Engineer: The surface in question is a helical stretch, with neighbouring loops, on UPF0102 protein RD1_1191. A nanobody covers it.

The target sequence is MTQMPQTNARVHAGRMAYHAGLSAEASVIREYESHGYVFEAQRWRGQVGEIDLVLRKSGLVVFVEVKKSKSFERAALRISPTQKRRIFATGEEFVAQEPQGLLTDMRFDVALVDAAGAVQILENALSEG

The starting nanobody is EVQLVESGGGVVQPGGSLRLSCAASGFSISRLLLYWYRQAAGIERELIASIGSRGKTSYVDSVKGRFTISRDNSENTMYLQMNSLRAEDTGLYYCATWVLLDDDVLYVWGQGTLVTVSS

In silico complex, binder last:
Amino acid sequence: MTQMPQTNARVHAGRMAYHAGLSAEASVIREYESHGYVFEAQRWRGQVGEIDLVLRKSGLVVFVEVKKSKSFERAALRISPTQKRRIFATGEEFVAQEPQGLLTDMRFDVALVDAAGAVQILENALSEG
Amino acid sequence: EVQLVESGGGVVQPGGSLRLSCAASGFSISRLLLYWYRQAAGIERELIASIGSRGKTSYVDSVKGRFTISRDNSENTMYLQMNSLRAEDTGLYYCATWVLLDDDVLYVWGQGTLVTVSS
Repeated sequence: MTQMPQTNARVHAGRMAYHAGLSAEASVIREYESHGYVFEAQRWRGQVGEIDLVLRKSGLVVFVEVKKSKSFERAALRISPTQKRRIFATGEEFVAQEPQGLLTDMRFDVALVDAAGAVQILENALSEG
Repeated sequence: EVQLVESGGGVVQPGGSLRLSCAASGFSISRLLLYWYRQAAGIERELIASIGSRGKTSYVDSVKGRFTISRDNSENTMYLQMNSLRAEDTGLYYCATWVLLDDDVLYVWGQGTLVTVSS
């Protein structure tokens, strides 16, 4: 028995409510895609860490740490040096599988998401000077 | 203590070959990414080759086809076979990796082995 298209709206509403706790990462993916990035992976696990999101644009691979924040202040970012090194090493593990290997251009970003789902991307925010 | 030690450098004429070795101690290389870098005088170290834990290799264009990186997990050693050497290959060659130690990532470098390509 074929259902008419109107049931899709109720399914979509239910799925969005059900995934409200996961919407931060979805909001971030959408924000990157609006700037021409292509989503590659979510929650990518290496030997020493996990990357929340992996995206690419041309030959650049971008690794994203997603943080929920009441404020978009950069000063609220507190990622320990140890955690940064684990994230960097995990990014290296990811690109080791790429055609260019460790020569692949990489960027390590932080994406902030507020309660309303607004996204601010802090490019290179995990990289040191 | 974790350590990498390079060996096999020397003086060779253009077109010659050398095989570099990188022996690890204090840790196993079997699951690690392994790297060869080189440094010519007055230039920053450049990554020239890498090999993954499952054996996938990558090379910069300037050495592709001439250099071969390999690993022998049972000997805890990585190699760089260098063929058709050129004067511009002259430099100090380093192996490198990273390990997890006390919940932190430690980048480990050898002290380097010198390769001189000259007539």

Analyst: Numbering is sequential along each chain, without an antibody scheme. Binder Y35, W98 and Y107 hydrogen-bond to target E92, while binder D104 forms a salt bridge with target R85. Every structure here, and every gain, loss or lack of change, is computed rather than measured.

Engineer: What does Y35->R + R54->T + Y59->G + Y107->K do to the binder?

Analyst: Predicted affinity is far lower, with no reliable binding position. Both tyrosines bonding to target E92 are gone, and positive charges apparently don't compensate, though no single replacement can be blamed.

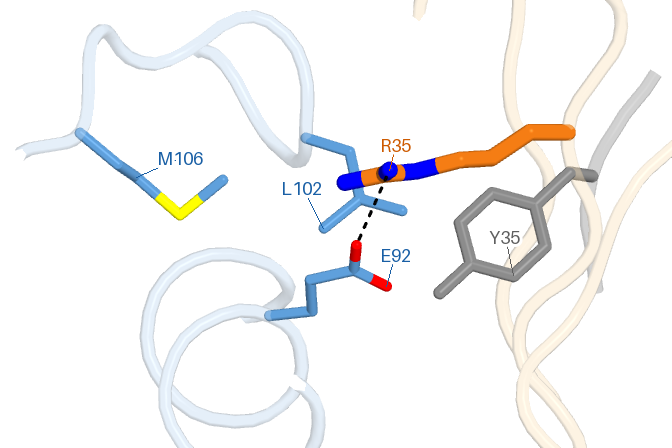
Binder Y35->R near target E92 and L102, with the old side chain gray, the new one orange and target residues blue. In every panel, a dashed line is a polar contact in that particular model; a bond that most other predictions lack is treated as absent in the text.

Engineer: And R54->K + G55->D + S58->D + L106->P?

Analyst: Predicted affinity is higher, making this the current lead. In CDR2, K54 only grazes target Q97, where arginine made a hydrogen bond, D55 has no steady partner, and D58 skims target A96, P99 and G101. CDR3's P106 brushes target R85. Binder K56 gains a hydrogen bond to target E98's backbone, but other contacts disappear, leaving the cause unclear.

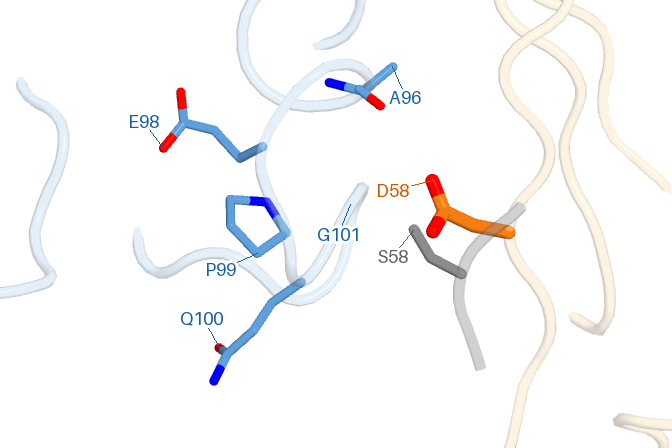
Binder S58->D beside target A96, P99 and G101.

Engineer: From there, what about L33->N + S53->R + L100->N + P106->Y?

Analyst: That is predicted to be strongly deleterious, and the binder's placement becomes uncertain. Binder L33 rests against target E92 and A96, and binder L100 against target V48. Polar asparagines may suit these spots poorly.

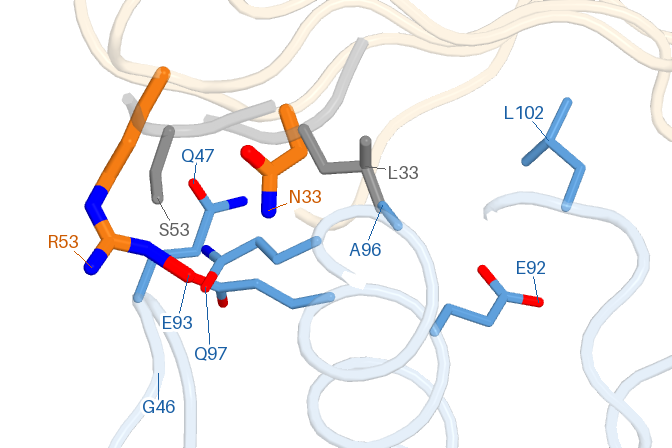
Binder L33->N + S53->R near target E92, A96 and Q97.

Engineer: How does Y35->G + D104->I fare?

Analyst: Predicted affinity is much lower, and no convincing complex emerges. Glycine removes the ring lying against target L102 and the bond to target E92; isoleucine cannot keep CDR3's salt bridge to target R85. Either loss could matter.

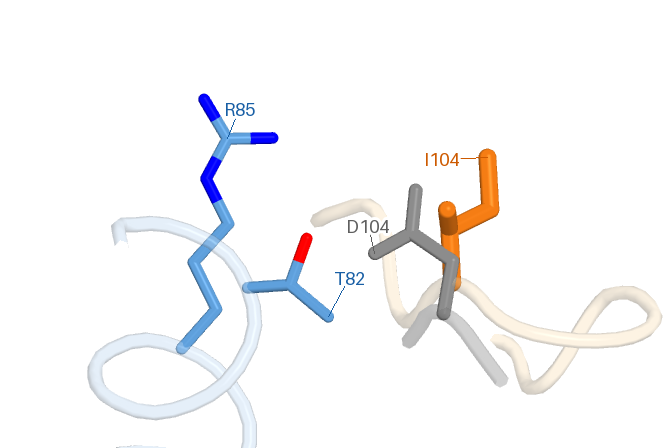
Binder D104->I beside target T82 and R85.

Engineer: What about G52->S + V99->L + D102->N + P106->Y?

Analyst: This design has lower predicted affinity. In CDR2, S52 adds packing with target A96 and a hydrogen bond to target Q97, but none of the new CDR3 residues makes steady contact. Binder R31 and W98 also lose packing against target Q47 and E92, respectively.

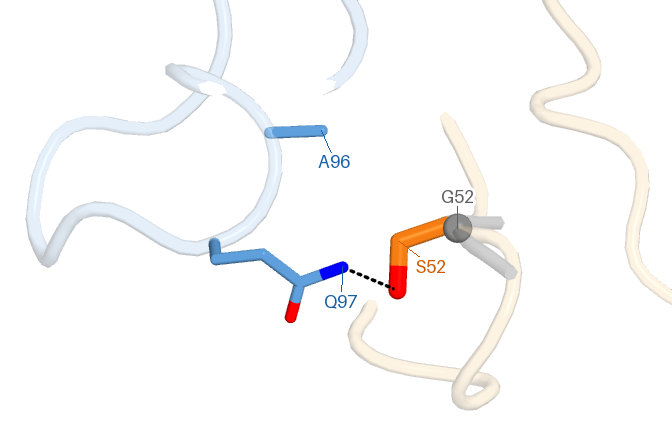
Binder G52->S with target A96 and Q97.

Engineer: And G52->S + D102->N?

Analyst: The pair is predicted to be beneficial and joins the current lead. Serine's small hydroxyl group bonds to target Q97, where glycine offered no steady contact. That plausibly helps, although binder N102, still without a partner, could contribute indirectly. The comparison points to V99->L, P106->Y or both as the previous design's problem.

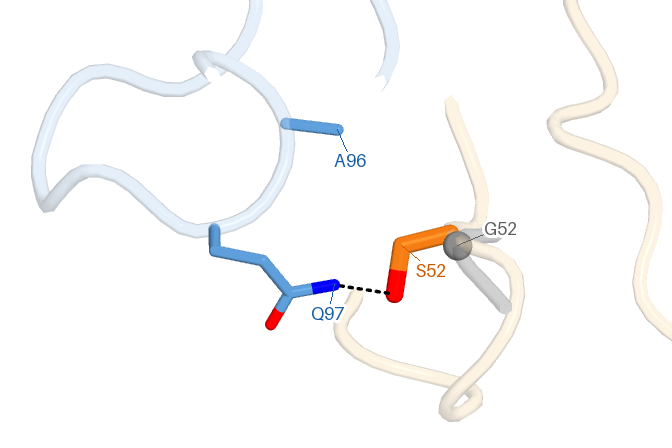
Target A96 and Q97 around binder G52->S.

Engineer: What happens with Y35->E + K56->Y?

Analyst: Predicted affinity is sharply lower, with no dependable docking. Glutamate may repel target E92, the tyrosine's partner. An aromatic ring at binder position 56 may also disrupt lysine's fit along target Q97 and its bond to target E98's backbone.

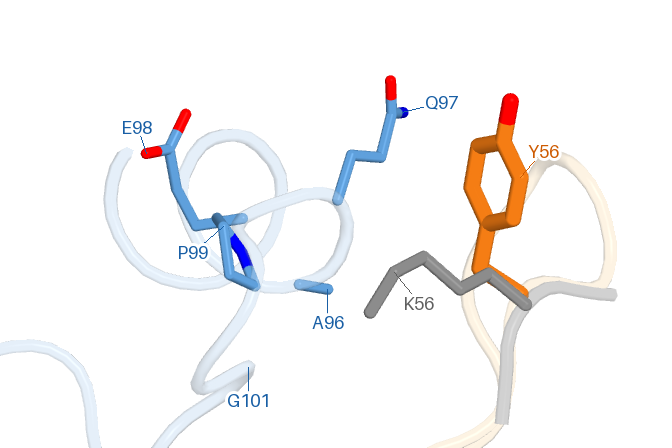
Binder K56->Y near target Q97 and E98.

Engineer: How about S50->N + Y107->F?

Analyst: Predicted affinity is higher, so both are carried forward. CDR2's N50 settles against target L102, which serine hardly reached, suggesting that the extra length helps. Binder Y107 has already lost its steady contact in the preceding lead, so its hydroxyl may be dispensable. Neither replacement is assessed alone.

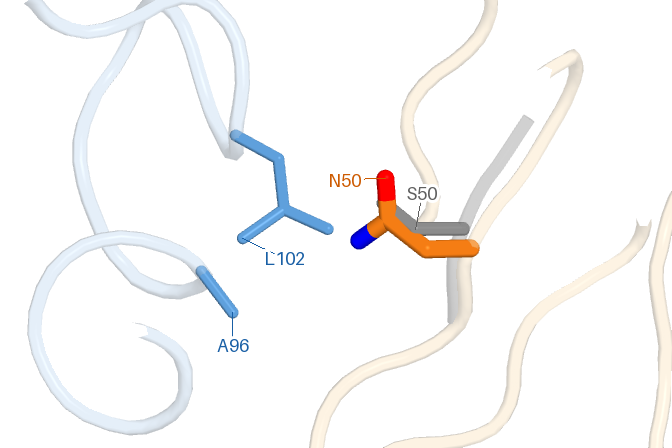
Binder S50->N beside target A96 and L102.

Engineer: What of R31->P + D58->R + D103->I + D104->E?

Analyst: Together they are predicted to be highly deleterious, leaving the complex unresolved. In the current lead, binder R31 meets target Q47, binder D103's backbone bonds to target R86, and binder D104 pairs with target R85. Glutamate keeps that charge but may be too long; the other replacements could equally be responsible.

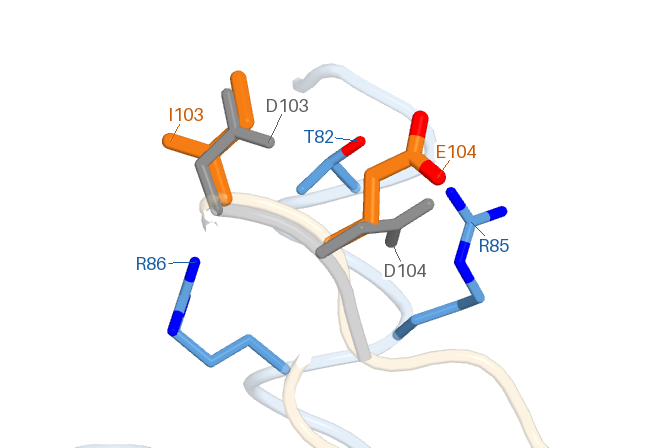
Binder D103->I + D104->E, overlaid on the earlier design's pose, near target T82, R85 and R86.

Engineer: And L100->W + D103->F?

Analyst: Predicted affinity is far lower. In CDR3, W100 lies against target V48, which leucine only brushed, but F103 loses the backbone hydrogen bond to target R86 and just grazes target T82. The bulky rings may shift the loop, and removing an acid near the target's arginines may also hurt.

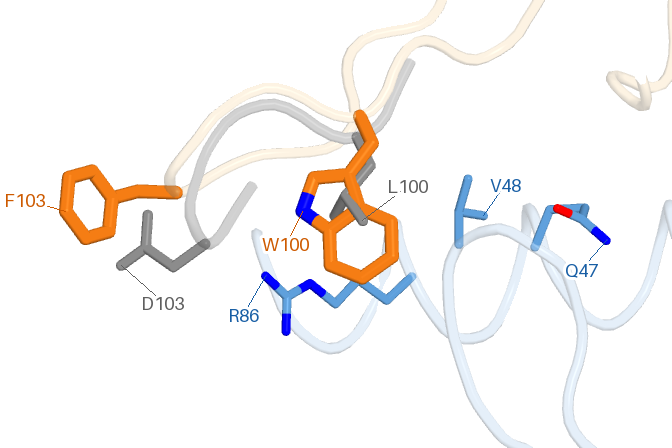
Binder L100->W + D103->F with target Q47, V48 and R86.

Engineer: What does S52->H + K54->V give?

Analyst: Much lower predicted affinity, without a trustworthy arrangement. Both original CDR2 residues contact target Q97. Histidine may crowd serine's space, while valine lacks lysine's reach.

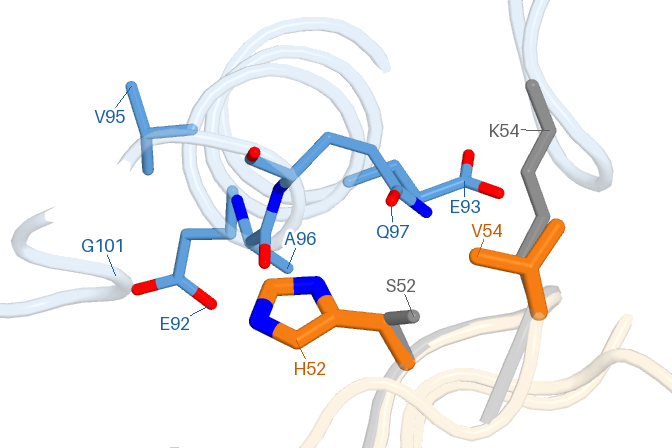
Binder S52->H + K54->V, superimposed on the earlier design's pose, beside target A96 and Q97.

Engineer: How does Y35->N + D58->S compare?

Analyst: It is predicted to be roughly neutral, and the current lead stays. Binder N35 gives up tyrosine's contacts with target E92 and L102. Binder S58, however, nestles against target G101 and L102 and bonds to the latter's backbone, possibly compensating. Tyrosine is therefore not indispensable in this setting.

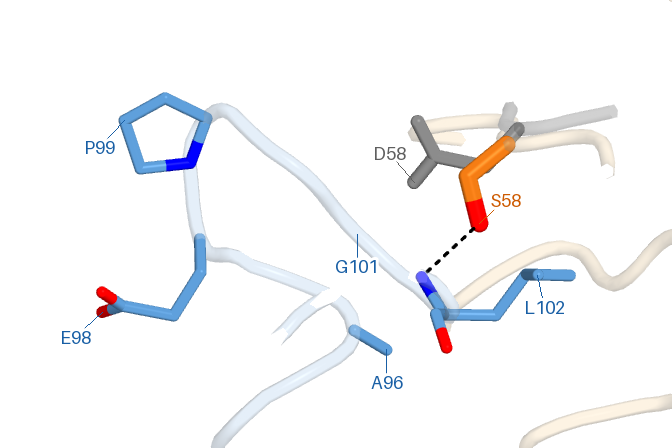
Binder D58->S next to target G101 and L102.

Engineer: What about L32->N + W98->R + D103->Q + V105->W?

Analyst: The combination is predicted to be severely deleterious, with no clear binding mode. Binder W98 covers target R85 and A89 and bonds to target E92, while binder V105 fits against target V48 and R86. Arginine could be repelled by target R85, and tryptophan could overfill valine's place.

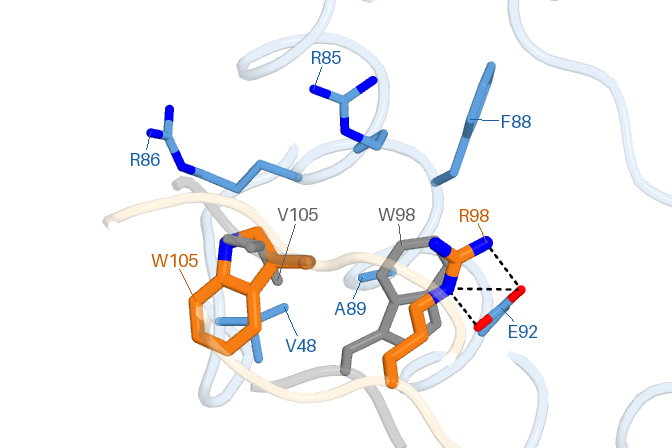
Binder W98->R + V105->W among target V48, R85, A89 and E92.

Engineer: And S52->F + D104->R?

Analyst: Predicted affinity is far lower, and the interface cannot be placed with confidence. Phenylalanine cannot reproduce serine's bond to target Q97, and arginine puts a like charge opposite target R85. Both are plausible causes.

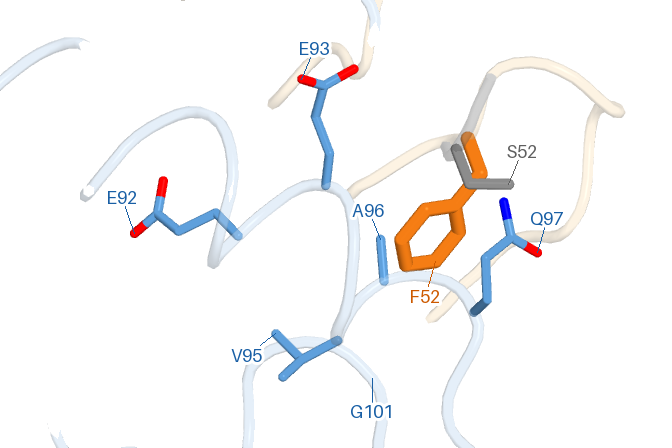
Binder S52->F, laid over the earlier design's pose, near target A96 and Q97.

Engineer: How about N50->M + K54->L?

Analyst: A strongly deleterious effect is predicted, with no settled geometry. Binder N50 contacts target L102, and binder K54 contacts target Q97. Methionine might seem a natural partner for leucine, but it may be too long here, or the polar glutamine may favor lysine.

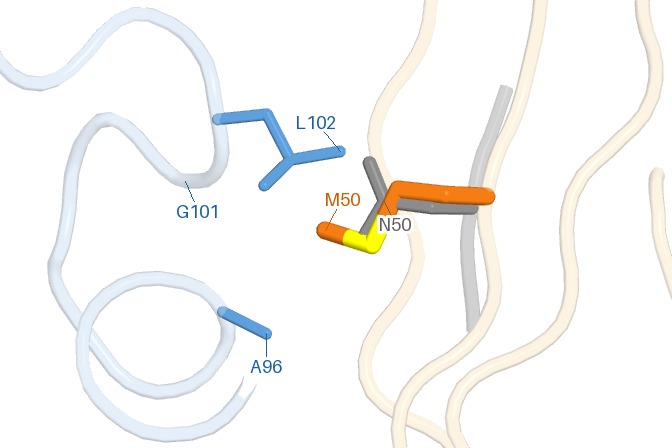
Binder N50->M near target A96, G101 and L102.

Engineer: Which design comes out best overall?

Analyst: The current lead, carrying S50->N + G52->S + R54->K + G55->D + S58->D + D102->N + L106->P + Y107->F. Its predicted affinity is far higher than the starting nanobody's, and its interface is confidently modelled.

Its sequence is EVQLVESGGGVVQPGGSLRLSCAASGFSISRLLLYWYRQAAGIERELIANISSKDKTDYVDSVKGRFTISRDNSENTMYLQMNSLRAEDTGLYYCATWVLLNDDVPFVWGQGTLVTVSS

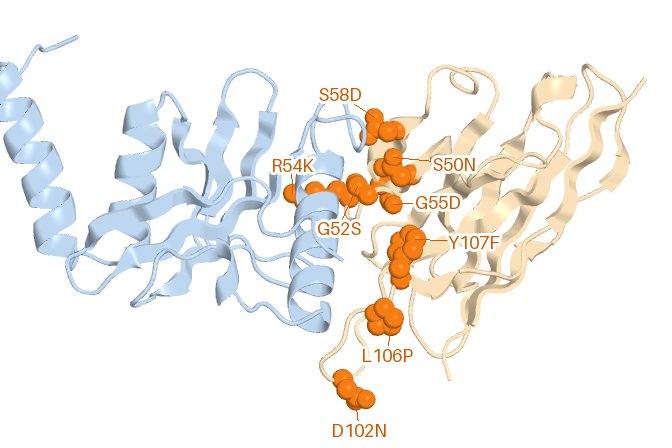
The whole final complex, with the target pale blue, the binder pale orange and side chains that differ from the start as orange spheres.

Engineer: So what does this target want from a binder?

Analyst: In CDR3, the predictions favor aromatic W98 against the target helix, compact hydrophobic V105 by target V48, acidic D104 opposite target R85, and a D103 backbone able to reach target R86. In CDR1, they favor hydrophobic L33 by target A96. Binder Y35 spans target E92 and L102, though asparagine is tolerated alongside binder S58.

In CDR2, they favor modest polar residues, N50 against target L102 and S52 bonding to target Q97, with the long binder lysines K54 and K56 alongside that glutamine.

They disfavor combinations that put bulk at binder position 52, charge at 35, hydrophobic residues at 54, or anything but aspartate at 103 and 104. Because the replacements come in groups, each single-position preference remains an inference.